# Designing an antibody against a Flavobacterium sorting domain

The binder in this tutorial covers a patch of strands and an adjoining loop, where hydrophobic side chains lie beside positively charged ones. The patch belongs to a T9SS sorting signal type C domain-containing protein from an unclassified Flavobacterium, and the sequence shown may be just one domain of it. All structures and binding effects here come from computer prediction, not from experiments.

Target sequence: TNPVFNSNQVIIYKNPSNDFVINTGNAIMSIVKVFDIRGRLIQEKKAINANHTIINVGDTNEVLLVQITSQDGVVVTKKVIR

Starting antibody Fv: VH: QVQLVQSGAEVKKPGSSVKVSCKASGYTFSSYSMHWVRQAPGQGLEWIGYILLLVDVIEYNQKFKDKATITADESTNTAYMELSSLRSEDTAVYYCARLWGSEHYWGQGTLVTVSS VL: DIQMTQSPSTLSASVGDRVTITCSASSSIDGPHWYQQKPGKAPKLLIYTASNLASGVPARFSGSGSGTEFTLTISSLQPDDFATYYCHQLDSDPLTFGQGTKVEVK

Structure prediction before any mutation:
């Protein structure tokens, strides 16, 4: 069977500290990378080994792209507004 | 094994147009911006614009806004740049490039020569 | 627009020399990318965001600087390093490059 890791499983929201909270459901994340729309790397978190993590990207109102890699190597990218 | 393969060299007359293609492979095409950069003979690099399909953005250097049109076809993983109203100063090598994070990939370049 | 200004435009050097190239930004940036380009080839990324060495790039290359002033250093020049070098900012549109520094055989 193939566990499906796609954008519909990924929930991203801001907490009261203005961090992005990422939940991937049943999938286990290995790496999260955050980019701006030009492709500039803003933040990276490695060795997550969990389905839940928190990423602080600072205070801006720009569109960001969150690239999430599962332990199986599947990559999902989500658009978020900071 | 990201690969960007561009269309071949073109020789064009002033006033005409040219469309350069850039076929991408080895990654999810829509999730990464694709940039176009030119280099006139013996000169430096000049940014033209980019397209990012995931967010429906096409941005241009103001210098090229009336010269270049950037498009893409996700079904073929191919980006395009069309140059209109060609002049001799448009003679250059035109590159497509994925300038994303710490891993940058460039096409091999397409020489566009504009001569009478 | 953020203007990127490199110096020198041309630098003559011998194998084994320490080579330093500077790049000034007209306003503060997180840091430039540095590219190497040889005739007839596409640019190759050496350094990203001022000081980070790209994968597969020899350790003799390093980058430093912050704010508006940045430096690319080749600690001991090798024959493969004769090329033109560009700094490049990706912080804001339009993306801009320095004019280039040609490193040539003395």
């Amino acid at each position: 069977t193939n566990p499906v890791f796609n954008s519909n499983q990924v929930i991203i929201y801001k907490n009261p500290s203005n961090d992005f909270v990422i939940n991937t459901g049943n999938a286990i994340m290995s790496i999260v990378k955050v980019f701006d729309i030009r492709g500039r790397l803003i933040q990276e978190k490695k060795a997550i080994n969990a389905n839940h993590t928190i990423i602080n990207v600072g205070d801006t109102n720009e569109v960001l792209l969150v690239q999430i890699t599962s332990q199986d190597g599947v990559v999902v990218t989500k658009k978020v507004i900071r | 094994q990201v690969q960007l393969v561009q269309s071949g060299a073109e020789v064009k007359k002033p006033g005409s147009s040219v469309k350069v293609s850039c076929k991408a492979s080895g990654y999810t095409f829509s999730s990464y911006s694709m940039h176009w950069v030119r280099q006139a003979p013996g000169q430096g690099l000049e940014w033209i614009g980019y397209i990012l399909l995931l967010v429906d953005v096409i941005e241009y250097n103001q210098k090229f806004k009336d010269k270049a049109t950037i498009t893409a076809d996700e079904s073929t993983n191919t980006a395009y740049m069309e140059l209109s109203s060609l002049r001799s100063e448009d003679t250059a090598v035109y590159y497509c490039a994925r300038l994303w994070g710490s891993e940058h990939y460039w096409g091999q370049g397409t020489l566009v020569t504009v001569s009478s | 627009d953020i203007q990127m200004t490199q110096s020198p435009s041309t630098l003559s050097a011998s194998v084994g020399d320490r080579v330093t190239i500077t790049c000034s930004a007209s306003s503060s940036i997180d840091g430039p990318h540095w590219y190497q380009q040889k005739p007839g080839k596409a640019p190759k990324l050496l350094i990203y965001t001022a000081s980070n060495l790209a994968s597969g790039v020899p350790a003799r290359f390093s980058g430093s600087g912050s704010g508006t002033e940045f430096t690319l250093t080749i600690s001991s020049l090798q024959p493969d390093d004769f090329a033109t070098y560009y700094c490049h900012q990706l912080d804001s549109d339009p993306l801009t490059f320095g004019q280039g520094t040609k490193v040539e055989v003395k």

Numbering runs sequentially along each chain. Binder residues are marked VH or VL, and each trial is made on, and compared with, the running best.

At the start, the target loop from Ile37 to Arg40 meets both antibody chains, with VL Asp30 and VL Asp91 forming salt bridges to target Arg40. VH also reaches the target's strands at Phe35, Leu65, Gln67, Thr77 and Lys79.

## VH L99F + VH G101S

What happens when two CDR-H3 residues grow larger? Predicted binding is reduced. VH Phe99, like the leucine before it, only grazes target Arg38 and Gly39. VH Ser101 keeps the glycine's backbone hydrogen bond to target Gly39 and adds packing against target Phe35. These contacts do not explain the decline, and neither change can be singled out. The starting design stays.

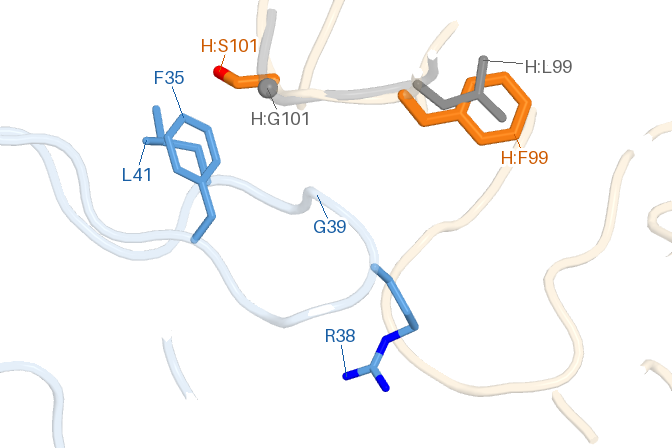
VH L99F + VH G101S beside target Phe35, Arg38, Gly39 and Leu41, with old side chains gray, new ones orange and target residues blue. These views use one predicted model apiece and draw its polar contacts as dashes; the discussion ignores those that don't recur across predictions.

## VH S33L + VL L95G

How does the design fare with a leucine added to CDR-H1 and another removed from CDR-L3? The pair is predicted to be harmless, but brings no gain and is not kept. VH Leu33 packs against target Arg38, replacing the serine's hydrogen bond to its backbone, while VL Gly95 gives up the leucine's packing on that arginine. VH His35, VH Tyr50 and VL Leu90 also lose contacts with it. The new packing may offset these losses.

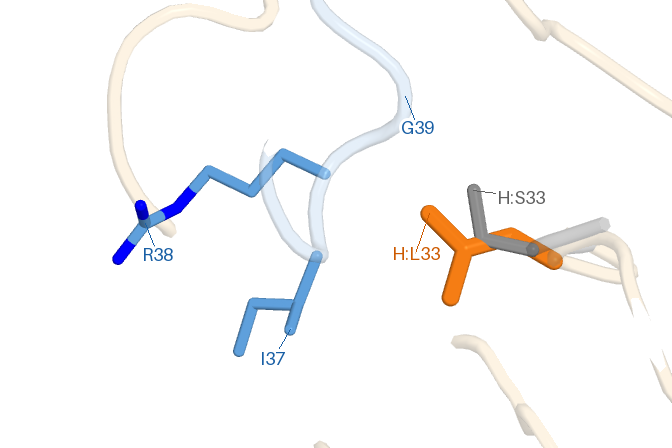
VH S33L near target Ile37, Arg38 and Gly39.

## VH W100K

What does lysine do in place of the CDR-H3 tryptophan? Predicted binding is sharply reduced. VH Trp100 lies against target Phe35, Gly39 and Leu65, whereas the lysine variant yields no reliable bound arrangement. A positive charge plausibly suits neither this hydrophobic patch nor the arginines nearby. The tryptophan stays.

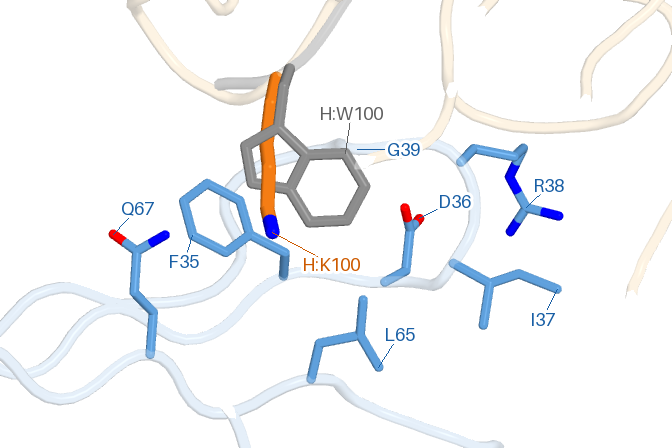
VH W100K with target Phe35, Gly39, Leu65 and their neighbours.

## VH W100P

And proline at the same position? This change is predicted to be very harmful and is dropped. No trustworthy placement of the binder emerges to compare with the tryptophan's packing. Proline restricts the backbone, so it may distort CDR-H3 just where VH Gly101 hydrogen-bonds to target Gly39.

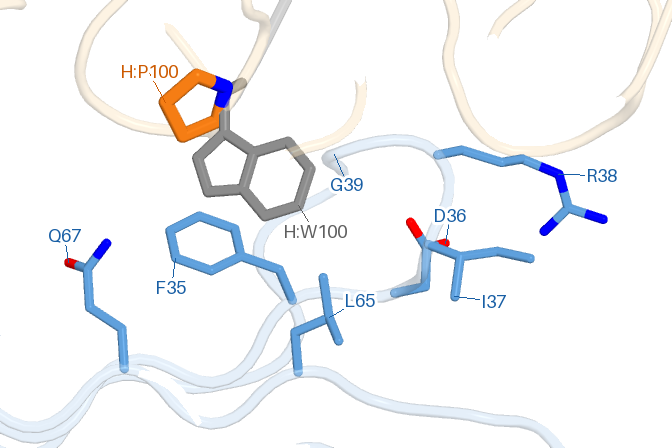
VH W100P with target Phe35, Gly39, Leu65 and their neighbours.

## VH W100S

What about a small, polar serine there? Predicted binding is essentially unchanged, so the starting design remains. VH Ser100 still touches target Gly39 but no longer reaches Phe35 or Leu65. Meanwhile, VH His35 and VL Asp93 gain packing on target Arg38, and VH Tyr50 on target Ile37. The aromatic ring appears dispensable, which suggests that lysine and proline introduce problems of their own.

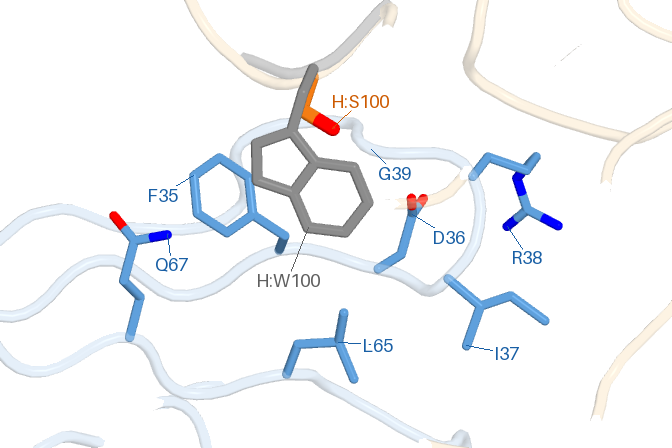
VH W100S with target Phe35, Gly39, Leu65 and their neighbours.

## VH S33N

How does an amide compare with a hydroxyl in CDR-H1? The change is predicted to be helpful and becomes part of the running best. VH Asn33 preserves the hydrogen bond to the backbone of target Arg38, and VH Tyr50 and VH Val57 now pack on target Ile37. VH His35 and VL Asp91 lose hydrogen bonds to Arg38. The longer polar side chain may let the loop settle with its isoleucine better covered.

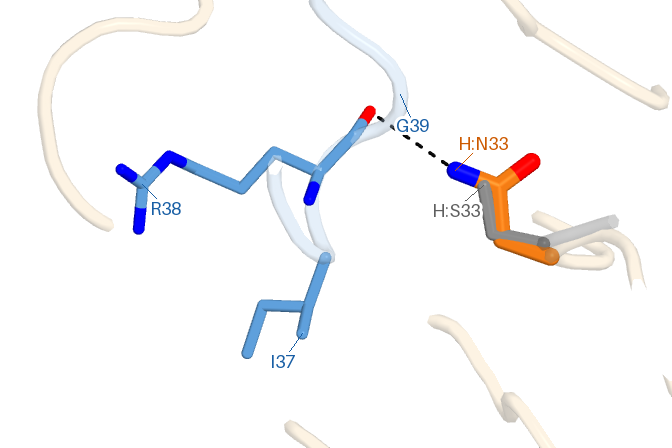
VH S33N near target Ile37, Arg38 and Gly39.

## VH Y50W

What follows from a larger ring in CDR-H2? Predicted binding is reduced, and tyrosine is retained. VH Tyr50 packs on both target Ile37 and Arg38, but tryptophan keeps only Ile37. VH Val57 also loses Ile37, and VL Leu95 loses Arg38. The extra bulk probably fits poorly around the loop.

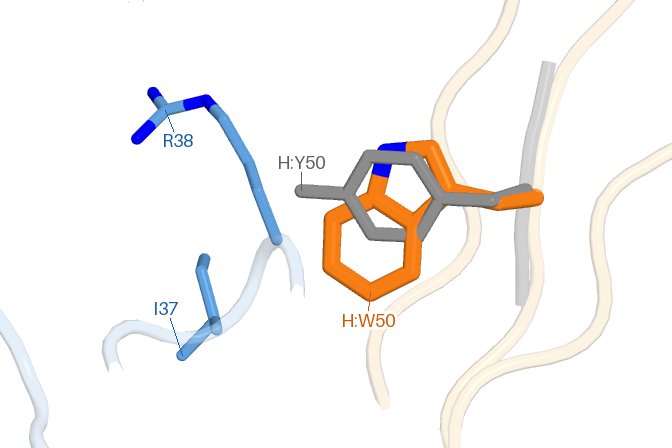
VH Y50W beside target Ile37 and Arg38.

## VH L52N + VH L54Q

How do two CDR-H2 leucines compare with amides? The swap is predicted to be harmful and is discarded. VH Asn52 trades packing on target Ile37 and Leu65 for a hydrogen bond to the Ile37 backbone. VH Gln54 keeps target Leu65 but loses Thr77, and the bond from VH Tyr32 to target Gln67 disappears. This largely hydrophobic surface seems to prefer nonpolar partners, though the two effects cannot be separated.

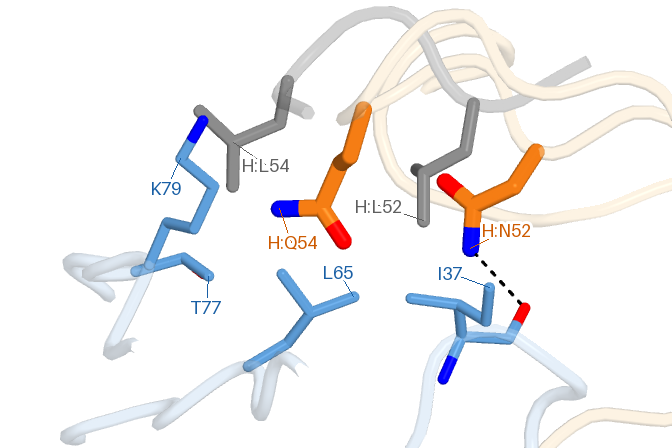
VH L52N + VH L54Q against target Ile37, Leu65, Thr77 and Lys79.

## VH G101A + VL L90E

What comes of a methyl group in CDR-H3 together with an acid in CDR-L3? Predicted binding is reduced, so neither is carried forward. VH Ala101 retains the backbone bond to target Gly39 and gains packing on Phe35. VL Glu90 packs on target Arg40 as leucine does, but forms no salt bridge and loses the backbone hydrogen bond to Arg38. VH Tyr50 and VH Val57 also lose their packing on the loop. A looser hold there may be the cause, with either change responsible.

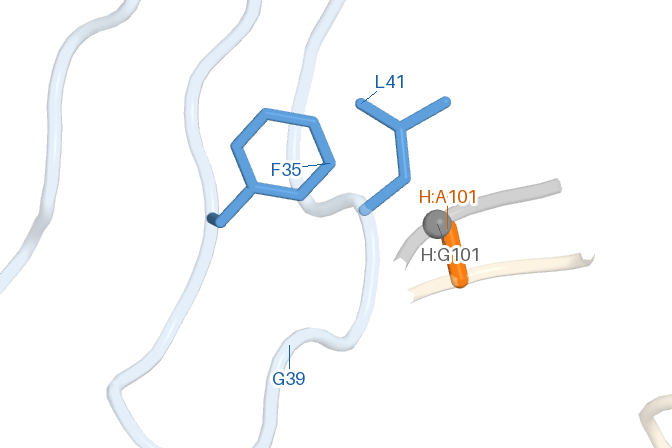
VH G101A near target Phe35, Gly39 and Leu41.

## VH V55A + VL D93N

What if CDR-H2 is trimmed while CDR-L3 loses a charge? Predicted binding is improved, and both changes enter the running best. VH Ala55 merely brushes target Lys79, on which valine packs, and VL residue 93 stays at the fringe of target Arg38. Elsewhere, VH Glu59 gains a salt bridge to Arg38 and VL Asp91 regains its backbone bond to it, while VL Asp30 loses its bridge to Arg40. The benefit may lie in this rearrangement, but it cannot be assigned to either change.

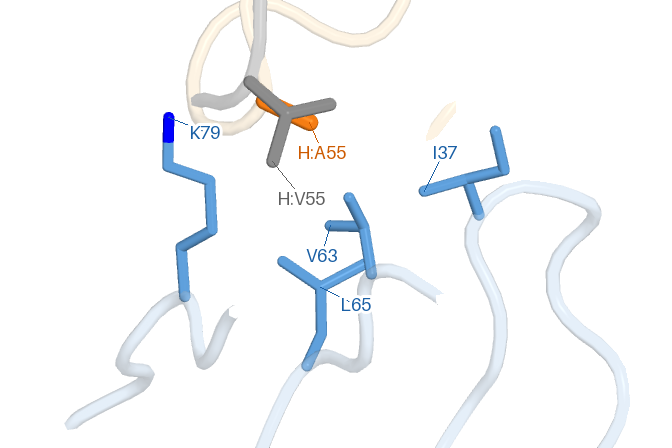
VH V55A near target Ile37, Val63, Leu65 and Lys79.

## VH Y50L

How does leucine perform in place of the CDR-H2 tyrosine? It is predicted to be helpful and is carried forward. VH Leu50 keeps the packing on target Arg38 and gives up Ile37, whose backbone now gains a hydrogen bond from VH Asn33. Taken with the tryptophan trial, this suggests that a compact hydrophobic side chain supports the arginine while leaving the loop room to approach.

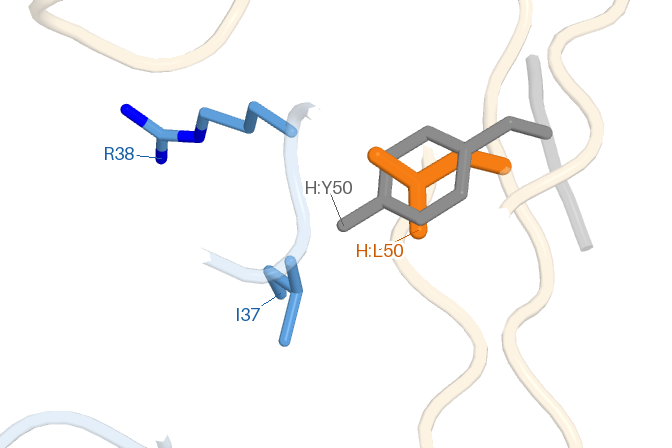
VH Y50L beside target Ile37 and Arg38.

## VL S92T

Does an extra methyl group in CDR-L3 matter? Predicted binding is about unchanged, and serine stays. Both residues make only glancing contact with target Arg38, so the methyl probably has little to press against.

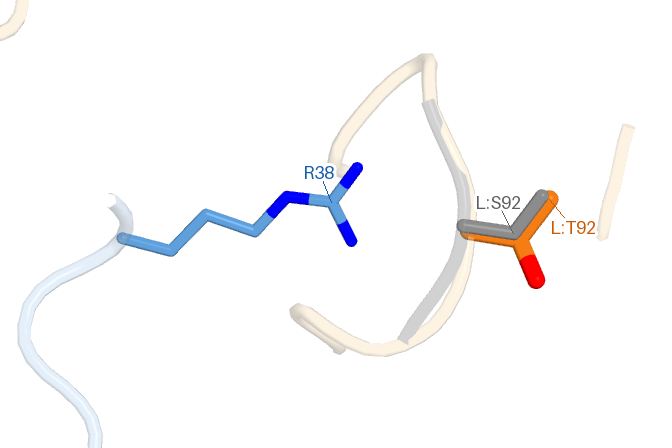
VL S92T near target Arg38.

## VH S31H

What does histidine bring to CDR-H1? The change is predicted to be harmless, without displacing the running best. VH His31 keeps the serine's packing on target Thr77 and adds a hydrogen bond to it, while VH Tyr32 and VH Trp100 gain contacts with target Gln67. A richer set of contacts need not mean stronger predicted binding, perhaps because new polar bonds only replace bonds to water.

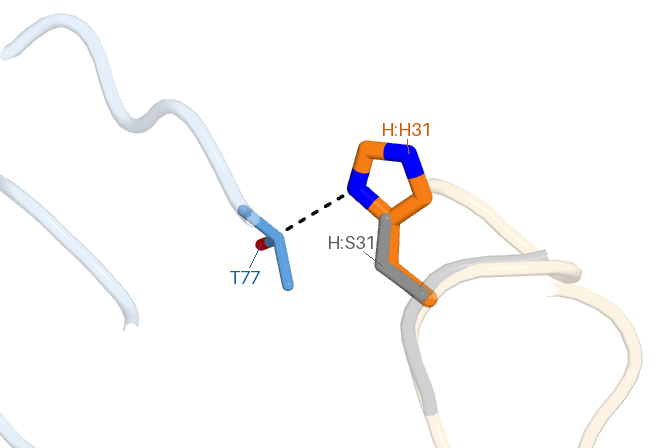
VH S31H beside target Thr77.

## VH Y32S + VH E59G

What is the effect of shortening a side chain in both CDR-H1 and CDR-H2? Predicted binding is reduced, and the pair is dropped. The hydrogen bond from VH Tyr32 to target Gln67 goes, as does the salt bridge from VH Glu59 to target Arg38, and neither replacement holds a steady contact. VL Asp30 recovers its bridge to target Arg40, but VL Leu90 and VL Asp91 lose backbone bonds to the loop. Either shortened side chain could account for the decline.

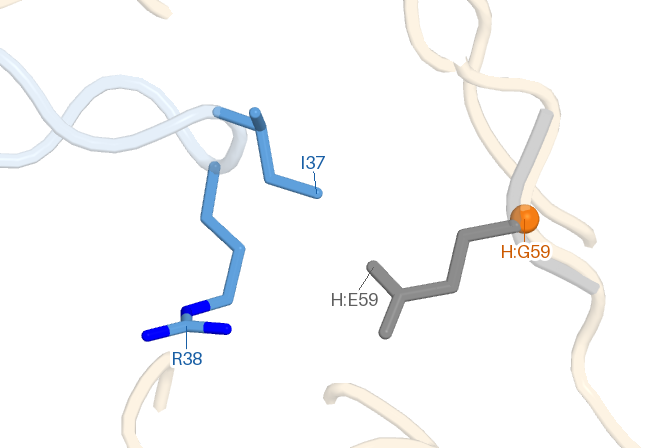
VH E59G near target Ile37 and Arg38.

## VH G101E

How does the CDR-H3 glycine compare with glutamate? Predicted binding is practically unchanged, so glycine remains. VH Glu101 keeps the backbone bond to target Gly39, packs on Phe35 and Leu41, and forms a salt bridge to Lys33. The contacts do not explain the lack of gain. There is evidently room for a side chain, so size at this position is an unlikely explanation for the earlier serine and alanine pairs.

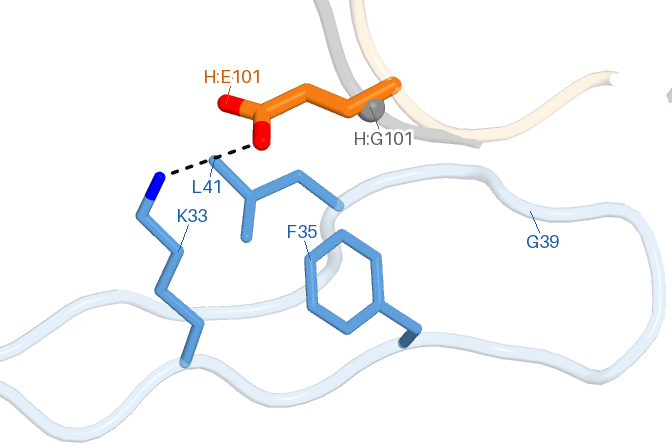
VH G101E with target Lys33, Phe35, Gly39 and Leu41.

## VH Y32H + VH L50D

What happens with histidine in CDR-H1 and aspartate in CDR-H2? Together they are predicted to be strongly harmful, and the running best stands. VH His32 hardly reaches target Gln67, losing the tyrosine's hydrogen bond. VH Asp50 loses the leucine's packing on target Arg38 without forming a salt bridge, and VH Asn33 loses its bond to target Ile37. An unpaired acid in a nonpolar spot may be costly, although its share is not isolated.

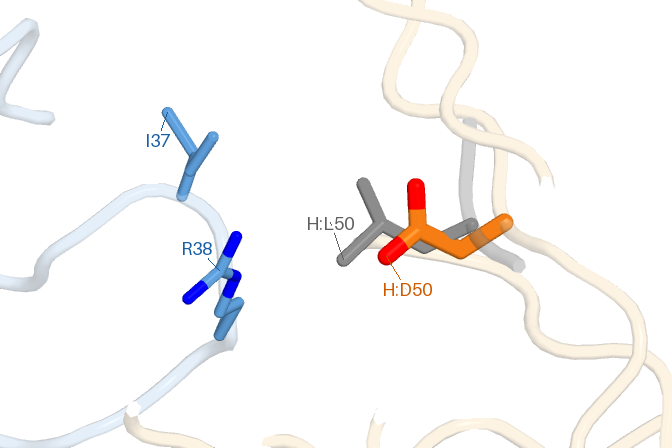
VH L50D beside target Ile37 and Arg38.

## VH L99I

Does moving a side-chain branch in CDR-H3 make a difference? The change is predicted to be harmless but no better, and is not adopted. Like leucine, VH Ile99 only skims target Arg38 and Gly39, which fits a minor role in direct contact.

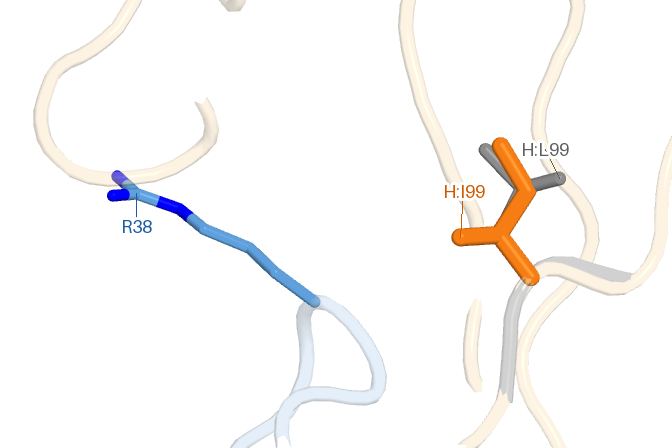
VH L99I near target Arg38.

## The resulting design

The overall best carries VH S33N + VH Y50L + VH V55A + VL D93N. Its predicted binding is greatly improved over the start, and its interface is modelled with confidence.

Final antibody Fv: VH: QVQLVQSGAEVKKPGSSVKVSCKASGYTFSSYNMHWVRQAPGQGLEWIGLILLLADVIEYNQKFKDKATITADESTNTAYMELSSLRSEDTAVYYCARLWGSEHYWGQGTLVTVSS VL: DIQMTQSPSTLSASVGDRVTITCSASSSIDGPHWYQQKPGKAPKLLIYTASNLASGVPARFSGSGSGTEFTLTISSLQPDDFATYYCHQLDSNPLTFGQGTKVEVK

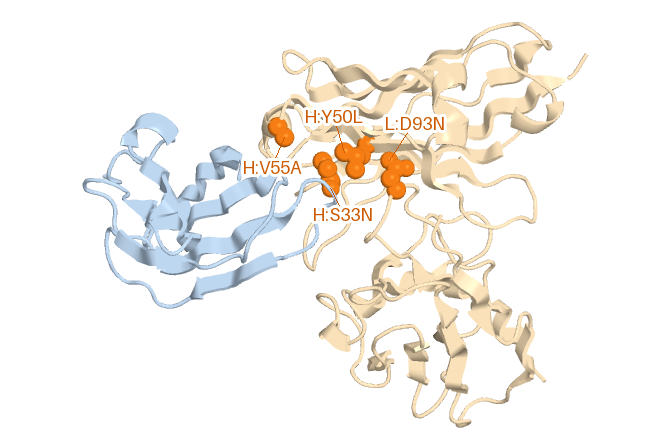
The whole final complex, with the target pale blue, the binder pale orange and side chains that differ from the start as orange spheres.

## What this target wants

The predictions favor a close hold on the target loop from Ile37 to Arg40, centred on Arg38. Its backbone takes hydrogen bonds from VH Asn33, VH His35 and the backbone of VH Gly101. Target Arg38 is flanked by VH Leu50 and VL Leu95, meets the backbone of VL Leu90 and VL Asp91, and pairs with acidic VH Glu59. Target Arg40 pairs with VL Asp91. Where single changes allow a comparison, asparagine is preferred at VH 33 and a compact hydrophobic residue at VH 50.

Around the loop, the predictions favor nonpolar VH Leu52, VH Leu54 and VH Val57 over target Ile37, Leu65 and Thr77, with VH Tyr32 reaching target Gln67. VH Trp100 covers target Phe35 and Leu65, though serine does about as well. The single changes at VH 31, VH 99, VH 101 and VL 92 are tolerated without predicted benefit.

The clearest things to avoid are lysine or proline at VH 100 and tryptophan at VH 50. On the weaker evidence of paired changes, the predictions also disfavor amides at VH 52 and VH 54, losing VH Tyr32 or VH Glu59, and placing acids at VH 50 or VL 90, where they find no salt bridge despite the arginines nearby.